# Fitting a nanobody to a cold-shock protein

A small, polar protein surface is hard to grip. Its side chains are already comfortable in water, so a binder must replace the water it displaces with well-placed hydrogen bonds, complementary charges and close packing. Our target, a cold-shock protein, poses this problem with a site that mixes exposed aromatic rings and charged side chains.

Target sequence: MATGTVKWFNTTKGYGFIQPDGGGKDVFVHASAVERAGMGPLQEGQRIQFEEARDQRTGKTAASDLQAV

Starting binder, a 124-residue nanobody: EVQLLESGGGEVQPGGSLRLSCAASGFTKPQPYMSWYRQAPGKQREWVSTILLSGLTFYAESVKGRFTISRDNAKNTLYLQMSSLRAEDTAVYYCATDDSELYAGFDEEDYKYWGQGTLVTVKP

Backbone model:
């Protein structure tokens, strides 16, 4: 489980990015993951815990299992 | 075999309304998300709207407030209610879906299944 800061989140398009605390590439996060976590819309600067999951068909990674810090 | 069939396209005057439908068949379970895309003549295909299985909806800025996406899970049908139509909305409208729950809706490559499209023409 990693921790990071929401870099931005576009509520119209339903996605954004999390900047991991340890550095590295920003991690894509979709509103579907936010909804599954029972959270309200993510806000820029919000601290969040997450897992990185990979879509086996596309090979893309995204944040999952979101939790408030 | 999975199939998506769009219908409801046609010609309208500016300010008019149309309701598009997309009948989905051949799926063994409800799709986690379904989307509308459109392609104007000579342009790249662009995302219009997405609805999740939960009913949560997202819209491109250019259509927000004018278009309403909905789905009927019992009929496995996706809808797009379009109002206040403008000439710039003229395009072939496609429905799209996928069976992955991880990604929803921001790249065309994330959608495995596509319909043939239905043409919407808004007269100048």
């Amino acid at each position: 489980m990693a921790t990071g800061t929401v870099k931005w989140f576009n509520t119209t398009k339903g996605y954004g990015f999390i900047q991991p605390d340890g550095g590295g590439k920003d991690v894509f996060v979709h509103a579907s993951a936010v909804e599954r976590a029972g959270m309200g819309p993510l806000q820029e600067g919000q601290r969040i815990q997450f897992e990185e999951a990979r879509d086996q068909r596309t090979g893309k990674t995204a944040a999952s299992d979101l939790q408030a810090v | 075999e999975v199939q998506l069939l769009e219908s409801g396209g046609g010609e309208v005057q500016p300010g008019g309304s149309l309701r598009l439908s997309c009948a989905a068949s051949g799926f063994t379970k409800p799709q986690p998300y379904m989307s509308w895309y459109r392609q104007a003549p000579g342009k790249q295909r662009e995302w219009v709207s997405t609805i999740l299985l939960s009913g949560l909806t997202f819209y491109a800025e250019s259509v927000k407030g004018r278009f309403t996406i909905s789905r009927d899970n019992a009929k496995n049908t996706l809808y797009l209610q379009m109002s206040s139509l403008r000439a710039e909305d003229t395009a072939v409208y496609y429905c799209a879906t996928d069976d992955s729950e991880l990604y929803a809706g921001f790249d065309e490559e994330d959608y495995k299944y596509w319909g043939q499209g239905t043409l919407v023409t808004v007269k100048p």

Numbering runs sequentially along each chain and follows no antibody convention. Each mutant is made from the baseline, the best design so far, and compared with it. All structures and outcomes here are computed estimates of the interface, unsupported by any experiment.

## 1. Y103L

Y103L, in the binder's third binding loop (CDR3), is predicted to be harmless but no help. The starting design cannot be placed reliably on the target, so Tyr103 has no contacts to compare. Leu103 lies against target Asp55 and Lys60, but the baseline stays as it is.

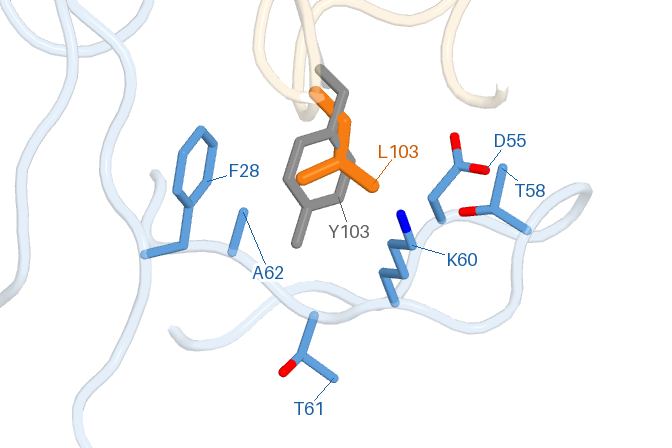
Y103L near target Asp55 and Lys60, with the old side chain in gray, the new one in orange and target residues in blue. Each close-up shows one of several predicted models, with close polar atoms joined by dashes; a bond that most other predictions lack is treated as absent in the text.

## 2. A104T

With A104T in CDR3, the prediction is essentially unchanged. Threonine adds a hydroxyl and a branch, yet the binder's placement remains uncertain, and the mutation is not kept.

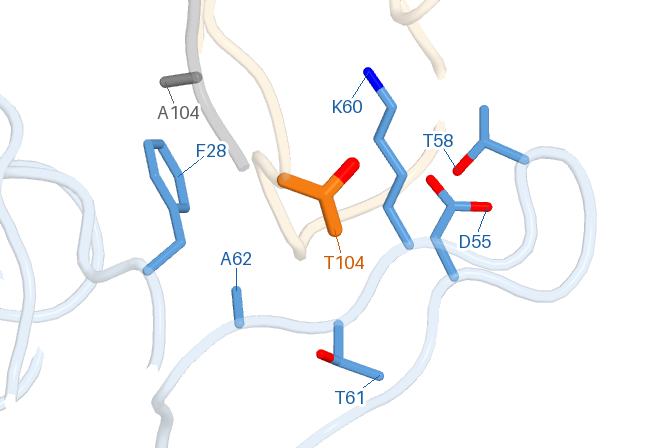
A104T near target Lys60 and Thr61, with the old binder laid onto the new pose.

## 3. L56K, Y103Q, D110H

Combining L56K in CDR2 with Y103Q and D110H in CDR3 is predicted to be harmful. The binder becomes more positive and loses two hydrophobic side chains, but no dependable contacts show which change matters.

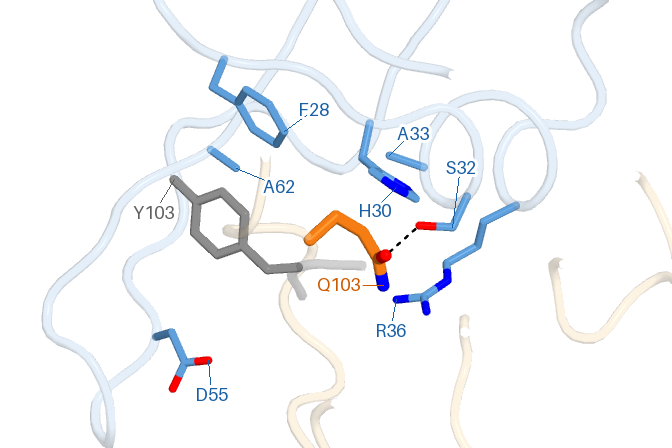
Y103Q with target Phe28, His30 and Ser32.

## 4. K112R

K112R in CDR3 makes no appreciable difference to the prediction. One positive side chain replaces another, the binder still has no settled position, and Lys112 stays.

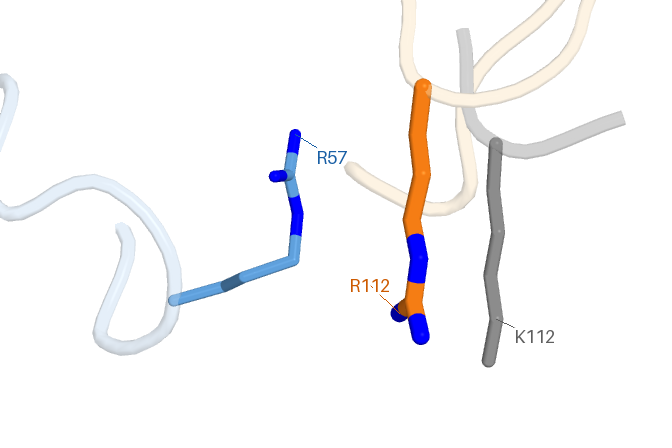
K112R beside target Arg57.

## 5. F58A

When F58A is made in CDR2, the modelled interface deteriorates. Alanine removes a broad nonpolar surface, though neither version is placed securely enough to identify a lost contact.

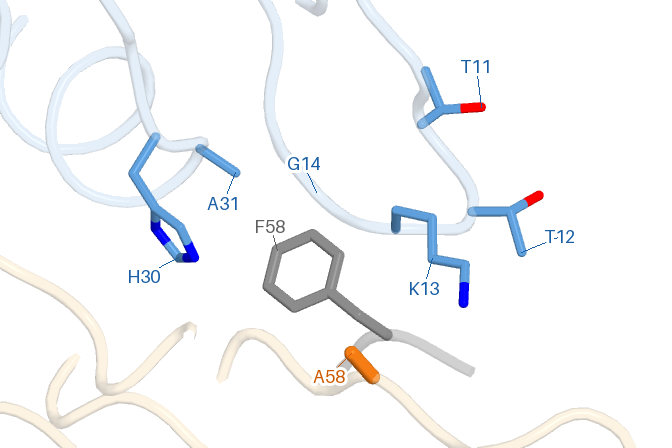
F58A with target Lys13, Gly14 and His30.

## 6. F58L

F58L is predicted to be harmful as well, again without trustworthy contacts. Leucine keeps this CDR2 position hydrophobic, so the two substitutions together suggest that the size or flatness of the Phe58 ring matters.

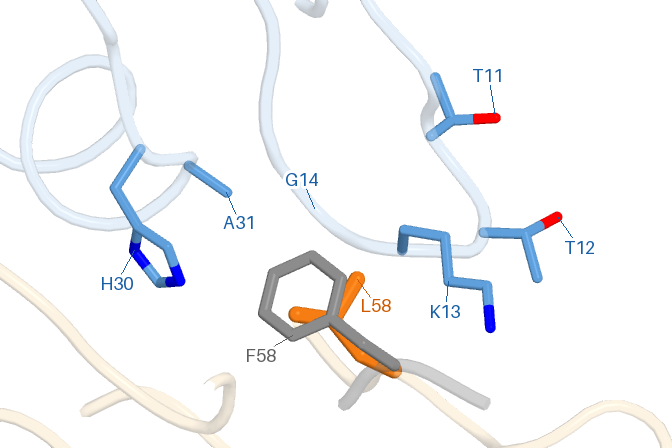
F58L with target Lys13, His30 and Ala31.

## 7. F106Y

With F106Y in CDR3, the modelled interface improves greatly. The previously unsettled binder now takes a definite position. Its Tyr106 rests against target Tyr15 and His30, and hydrogen-bonds to His30 and the backbone of target Lys13.

The only addition is a hydroxyl. A plausible reading is that the ring supplies packing while the directional hydrogen bonds fix its orientation. This mutant becomes the baseline.

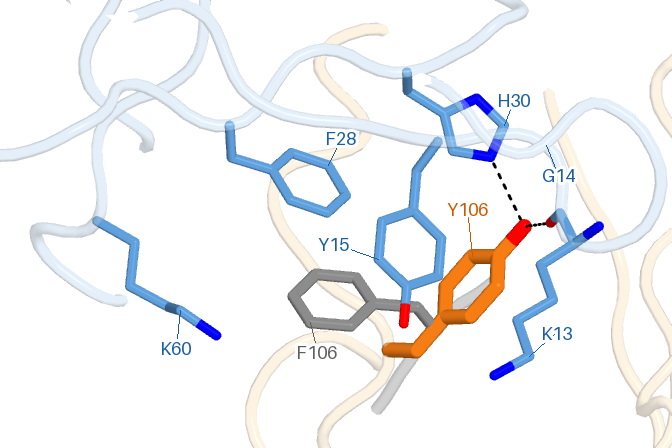
F106Y among target Lys13, Tyr15 and His30.

## 8. Y59Q, Y103T, E109D

Y59Q in CDR2, together with Y103T and E109D in CDR3, is predicted to be very harmful. Gln59 preserves the hydrogen bond to target Thr12, which joins the two backbones. Thr103 gives up tyrosine's packing with target His30 and only grazes other residues. Asp109, a carbon shorter than glutamate, loses a salt bridge to target Lys60 and a backbone hydrogen bond to target Arg57.

Elsewhere, binder Lys64 releases target Thr12, and binder Tyr106 loses its bond to target Lys13 while gaining contact with target Phe28. No single mutation can be assigned the blame.

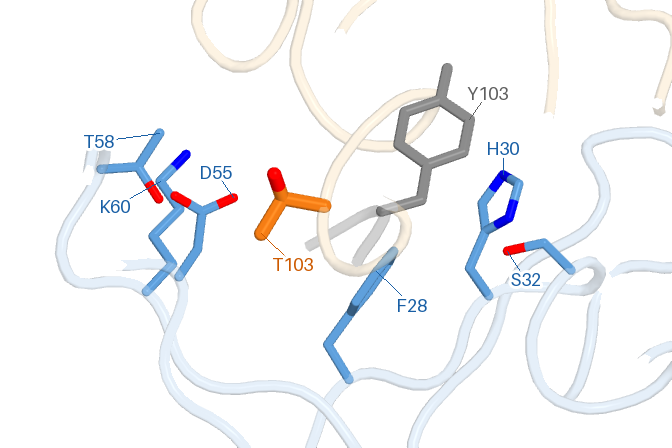
Y103T with target Phe28, His30, Asp55 and Lys60.

## 9. Y103L

Y103L, now made alongside Tyr106, causes the modelled interface to deteriorate sharply. Tyr103 lay against target His30, whereas Leu103 sits by target Asp55, Thr58 and Lys60.

Binder Ser100 and Ala104 gain hydrogen bonds to target Asp55 and His30, respectively. However, binder Phe58 leaves His30, binder Lys64 loses its bond to target Thr12, and binder Asp110 stops packing against Lys60. The new contacts apparently fail to repay those lost.

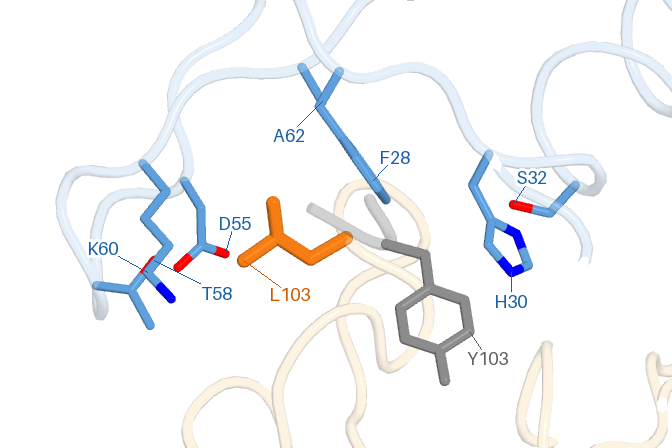
Y103L with target His30, Asp55, Thr58 and Lys60.

## 10. S54G, Y59F, Y106G

S54G and Y59F in CDR2, plus Y106G in CDR3, are predicted to do great harm. In the baseline, binder Ser54 hydrogen-bonds to target Glu35, and binder Tyr106 engages target Lys13, Tyr15 and His30. Glycine deletes both side chains, and the binder loses its defined position. Removing Tyr106 is a likely contributor, given mutant 7, but is not isolated here.

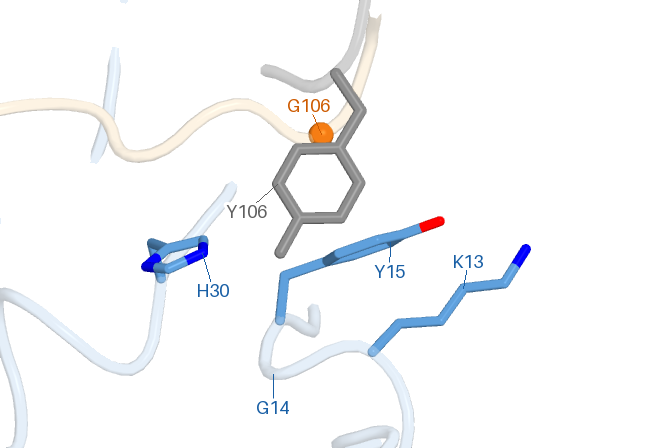
Y106G with target Lys13, Tyr15 and His30.

## 11. L56R, Y103L, A104T

Under L56R in CDR2 with Y103L and A104T in CDR3, the modelled interface improves. Leu56 had packed against target Glu35, while Arg56 only brushes Glu35 and Ala31, forming no salt bridge despite its charge. Thr104 fits against target Lys60 and Thr61, which the smaller alanine scarcely reached. Leu103 this time retains tyrosine's contact with target His30.

Compare mutant 9, where Y103L alone is very harmful in the model. Perhaps Thr104 steadies the loop so that leucine faces His30, although its effect cannot be separated from that of Arg56. All three mutations enter the baseline.

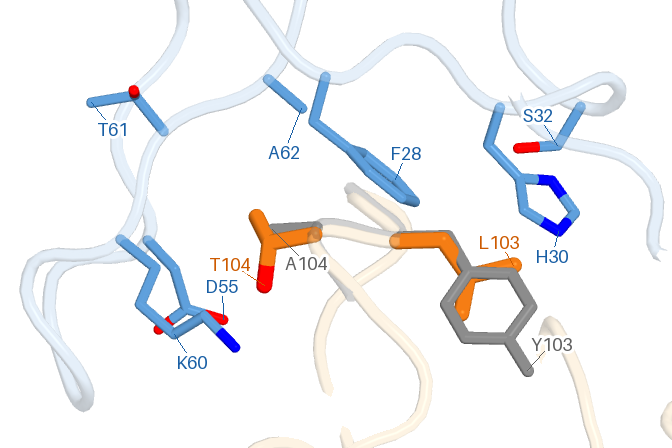
A104T and Y103L with target His30, Lys60 and Thr61.

## 12. S54L, L103D, T104D

S54L in CDR2 with L103D and T104D in CDR3 is predicted to be severely harmful, and the binder can no longer be placed reliably. Leucine lacks the hydroxyl that Ser54 offered target Glu35. The aspartates put charge where side chains had packed against target His30, Lys60 and Thr61. Stripping water from them may be costly, especially in an already acidic loop.

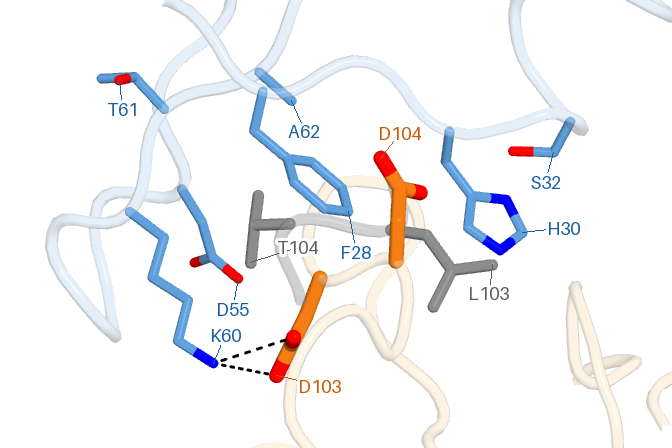
T104D and L103D with target His30, Asp55 and Lys60.

## 13. L52F, S54D, Y59F

The CDR2 mutations L52F, S54D and Y59F make the modelled interface deteriorate badly, leaving no clear binding geometry. Phenylalanine may crowd the spot where Leu52 met target Ser32, and Asp54 may repel target Glu35, serine's former partner. Tyr59 bonded to target Thr12 through its backbone, so that contact gives no obvious reason to miss the hydroxyl.

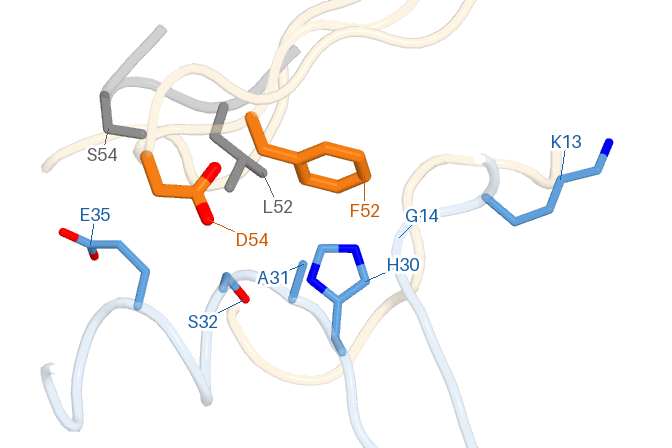
L52F and S54D with target Ser32 and Glu35.

## 14. L52Y

L52Y alone is predicted to be very harmful. Leu52 in CDR2 fits against target Ser32, whereas tyrosine leaves the whole complex uncertain. This suggests too little room for an aromatic ring, which would also fit the result with Phe52.

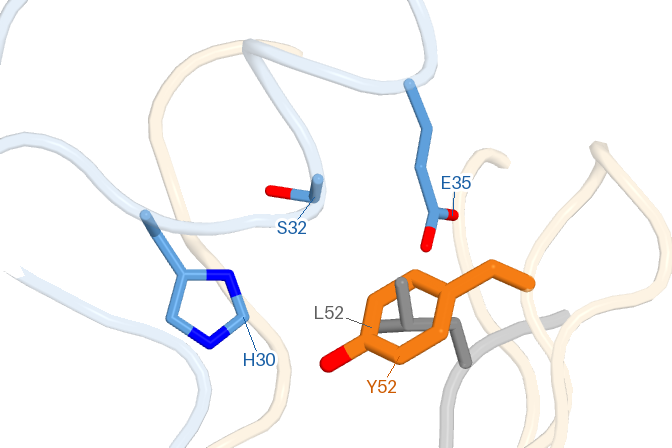
L52Y with target His30, Ser32 and Glu35.

## 15. F58Y, Y106V, Y111Q

With F58Y in CDR2 and Y106V and Y111Q in CDR3, the modelled interface deteriorates. Tyr58 keeps phenylalanine's contacts with target Lys13, Gly14, His30 and Ala31, and binder residue 111 only skims target Arg57 either way. Val106 still touches target Tyr15 but loses the His30 packing and tyrosine's hydrogen bonds, making it the likeliest cause, though an unproven one.

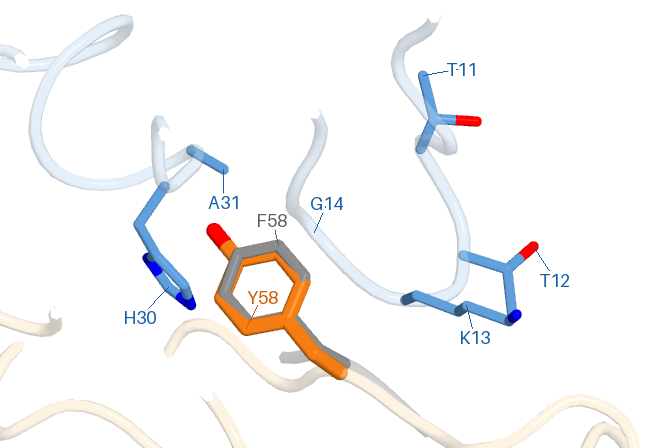
F58Y with target Lys13, Gly14, His30 and Ala31.

## 16. F58Y, L103Y, Y106Q

F58Y in CDR2, joined by L103Y and Y106Q in CDR3, is predicted to be strongly harmful. All three baseline residues touch target His30, and the mutant has no dependable placement. Glutamine can hydrogen-bond but lacks a ring, so lost packing at 106 may contribute, as may the added bulk at the other positions.

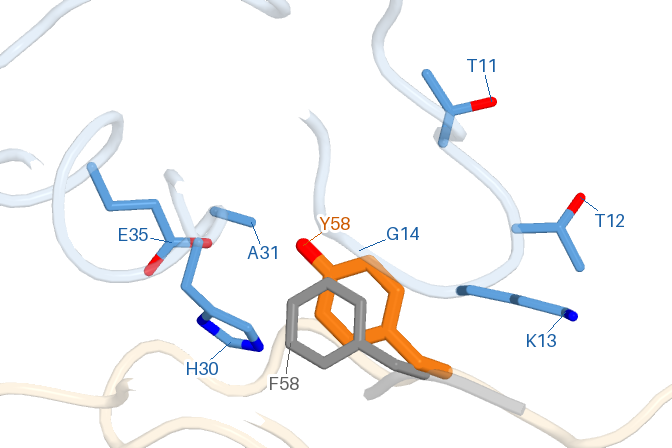
F58Y with target Gly14, His30, Ala31 and Glu35.

## What this target wants

The best design is mutant 11, which carries L56R, Y103L, A104T and F106Y. Its interface is confidently modelled and predicted to be far better than that of the start.

Final sequence: EVQLLESGGGEVQPGGSLRLSCAASGFTKPQPYMSWYRQAPGKQREWVSTILLSGRTFYAESVKGRFTISRDNAKNTLYLQMSSLRAEDTAVYYCATDDSELLTGYDEEDYKYWGQGTLVTVKP

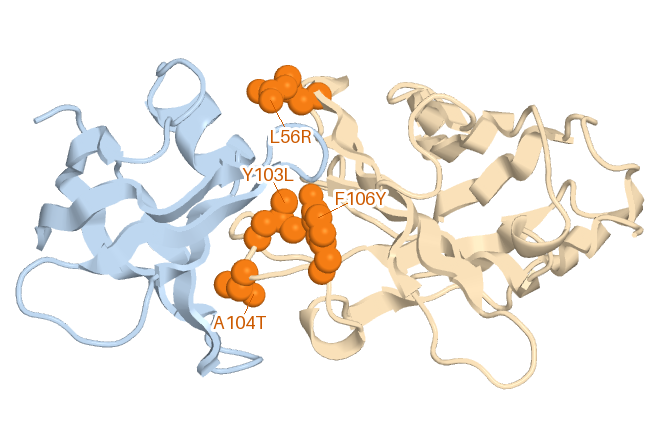
The final complex, with the target in pale blue, the binder in pale orange and side chains that differ from the start as orange spheres.

The predictions favor surrounding target His30 with binder Phe58, Leu103 and Tyr106. The clearest preference is at 106, for a ring bearing a hydrogen-bonding hydroxyl. Position 58 does better with phenylalanine than with smaller aliphatic groups, and Leu103 is favored only in the company of Thr104 and Arg56. Toward the target's helix, the models favor leucine at 52 against target Ser32 and a small hydrogen-bond donor at 54 for target Glu35.

Other contacts support this center, although their individual worth is untested. Binder Asp107, Glu109 and Asp110 form salt bridges with target Lys60, and binder Asp98 pairs with target Arg57 despite lying near the target's like-charged Asp55. Binder Leu102 covers the target strands around Ala53 and Ala62, while binder Trp47, Lys64 and the Tyr59 backbone hold target Thr12 and Lys13.

The predictions argue against an aromatic ring at 52, a smaller side chain at 58, and changes that draw residue 103 away from target His30. On the less specific evidence of combined mutations, they also disfavor aspartate at 54, 103 or 104, shortening Glu109, and replacing Tyr106 with a residue that has no ring.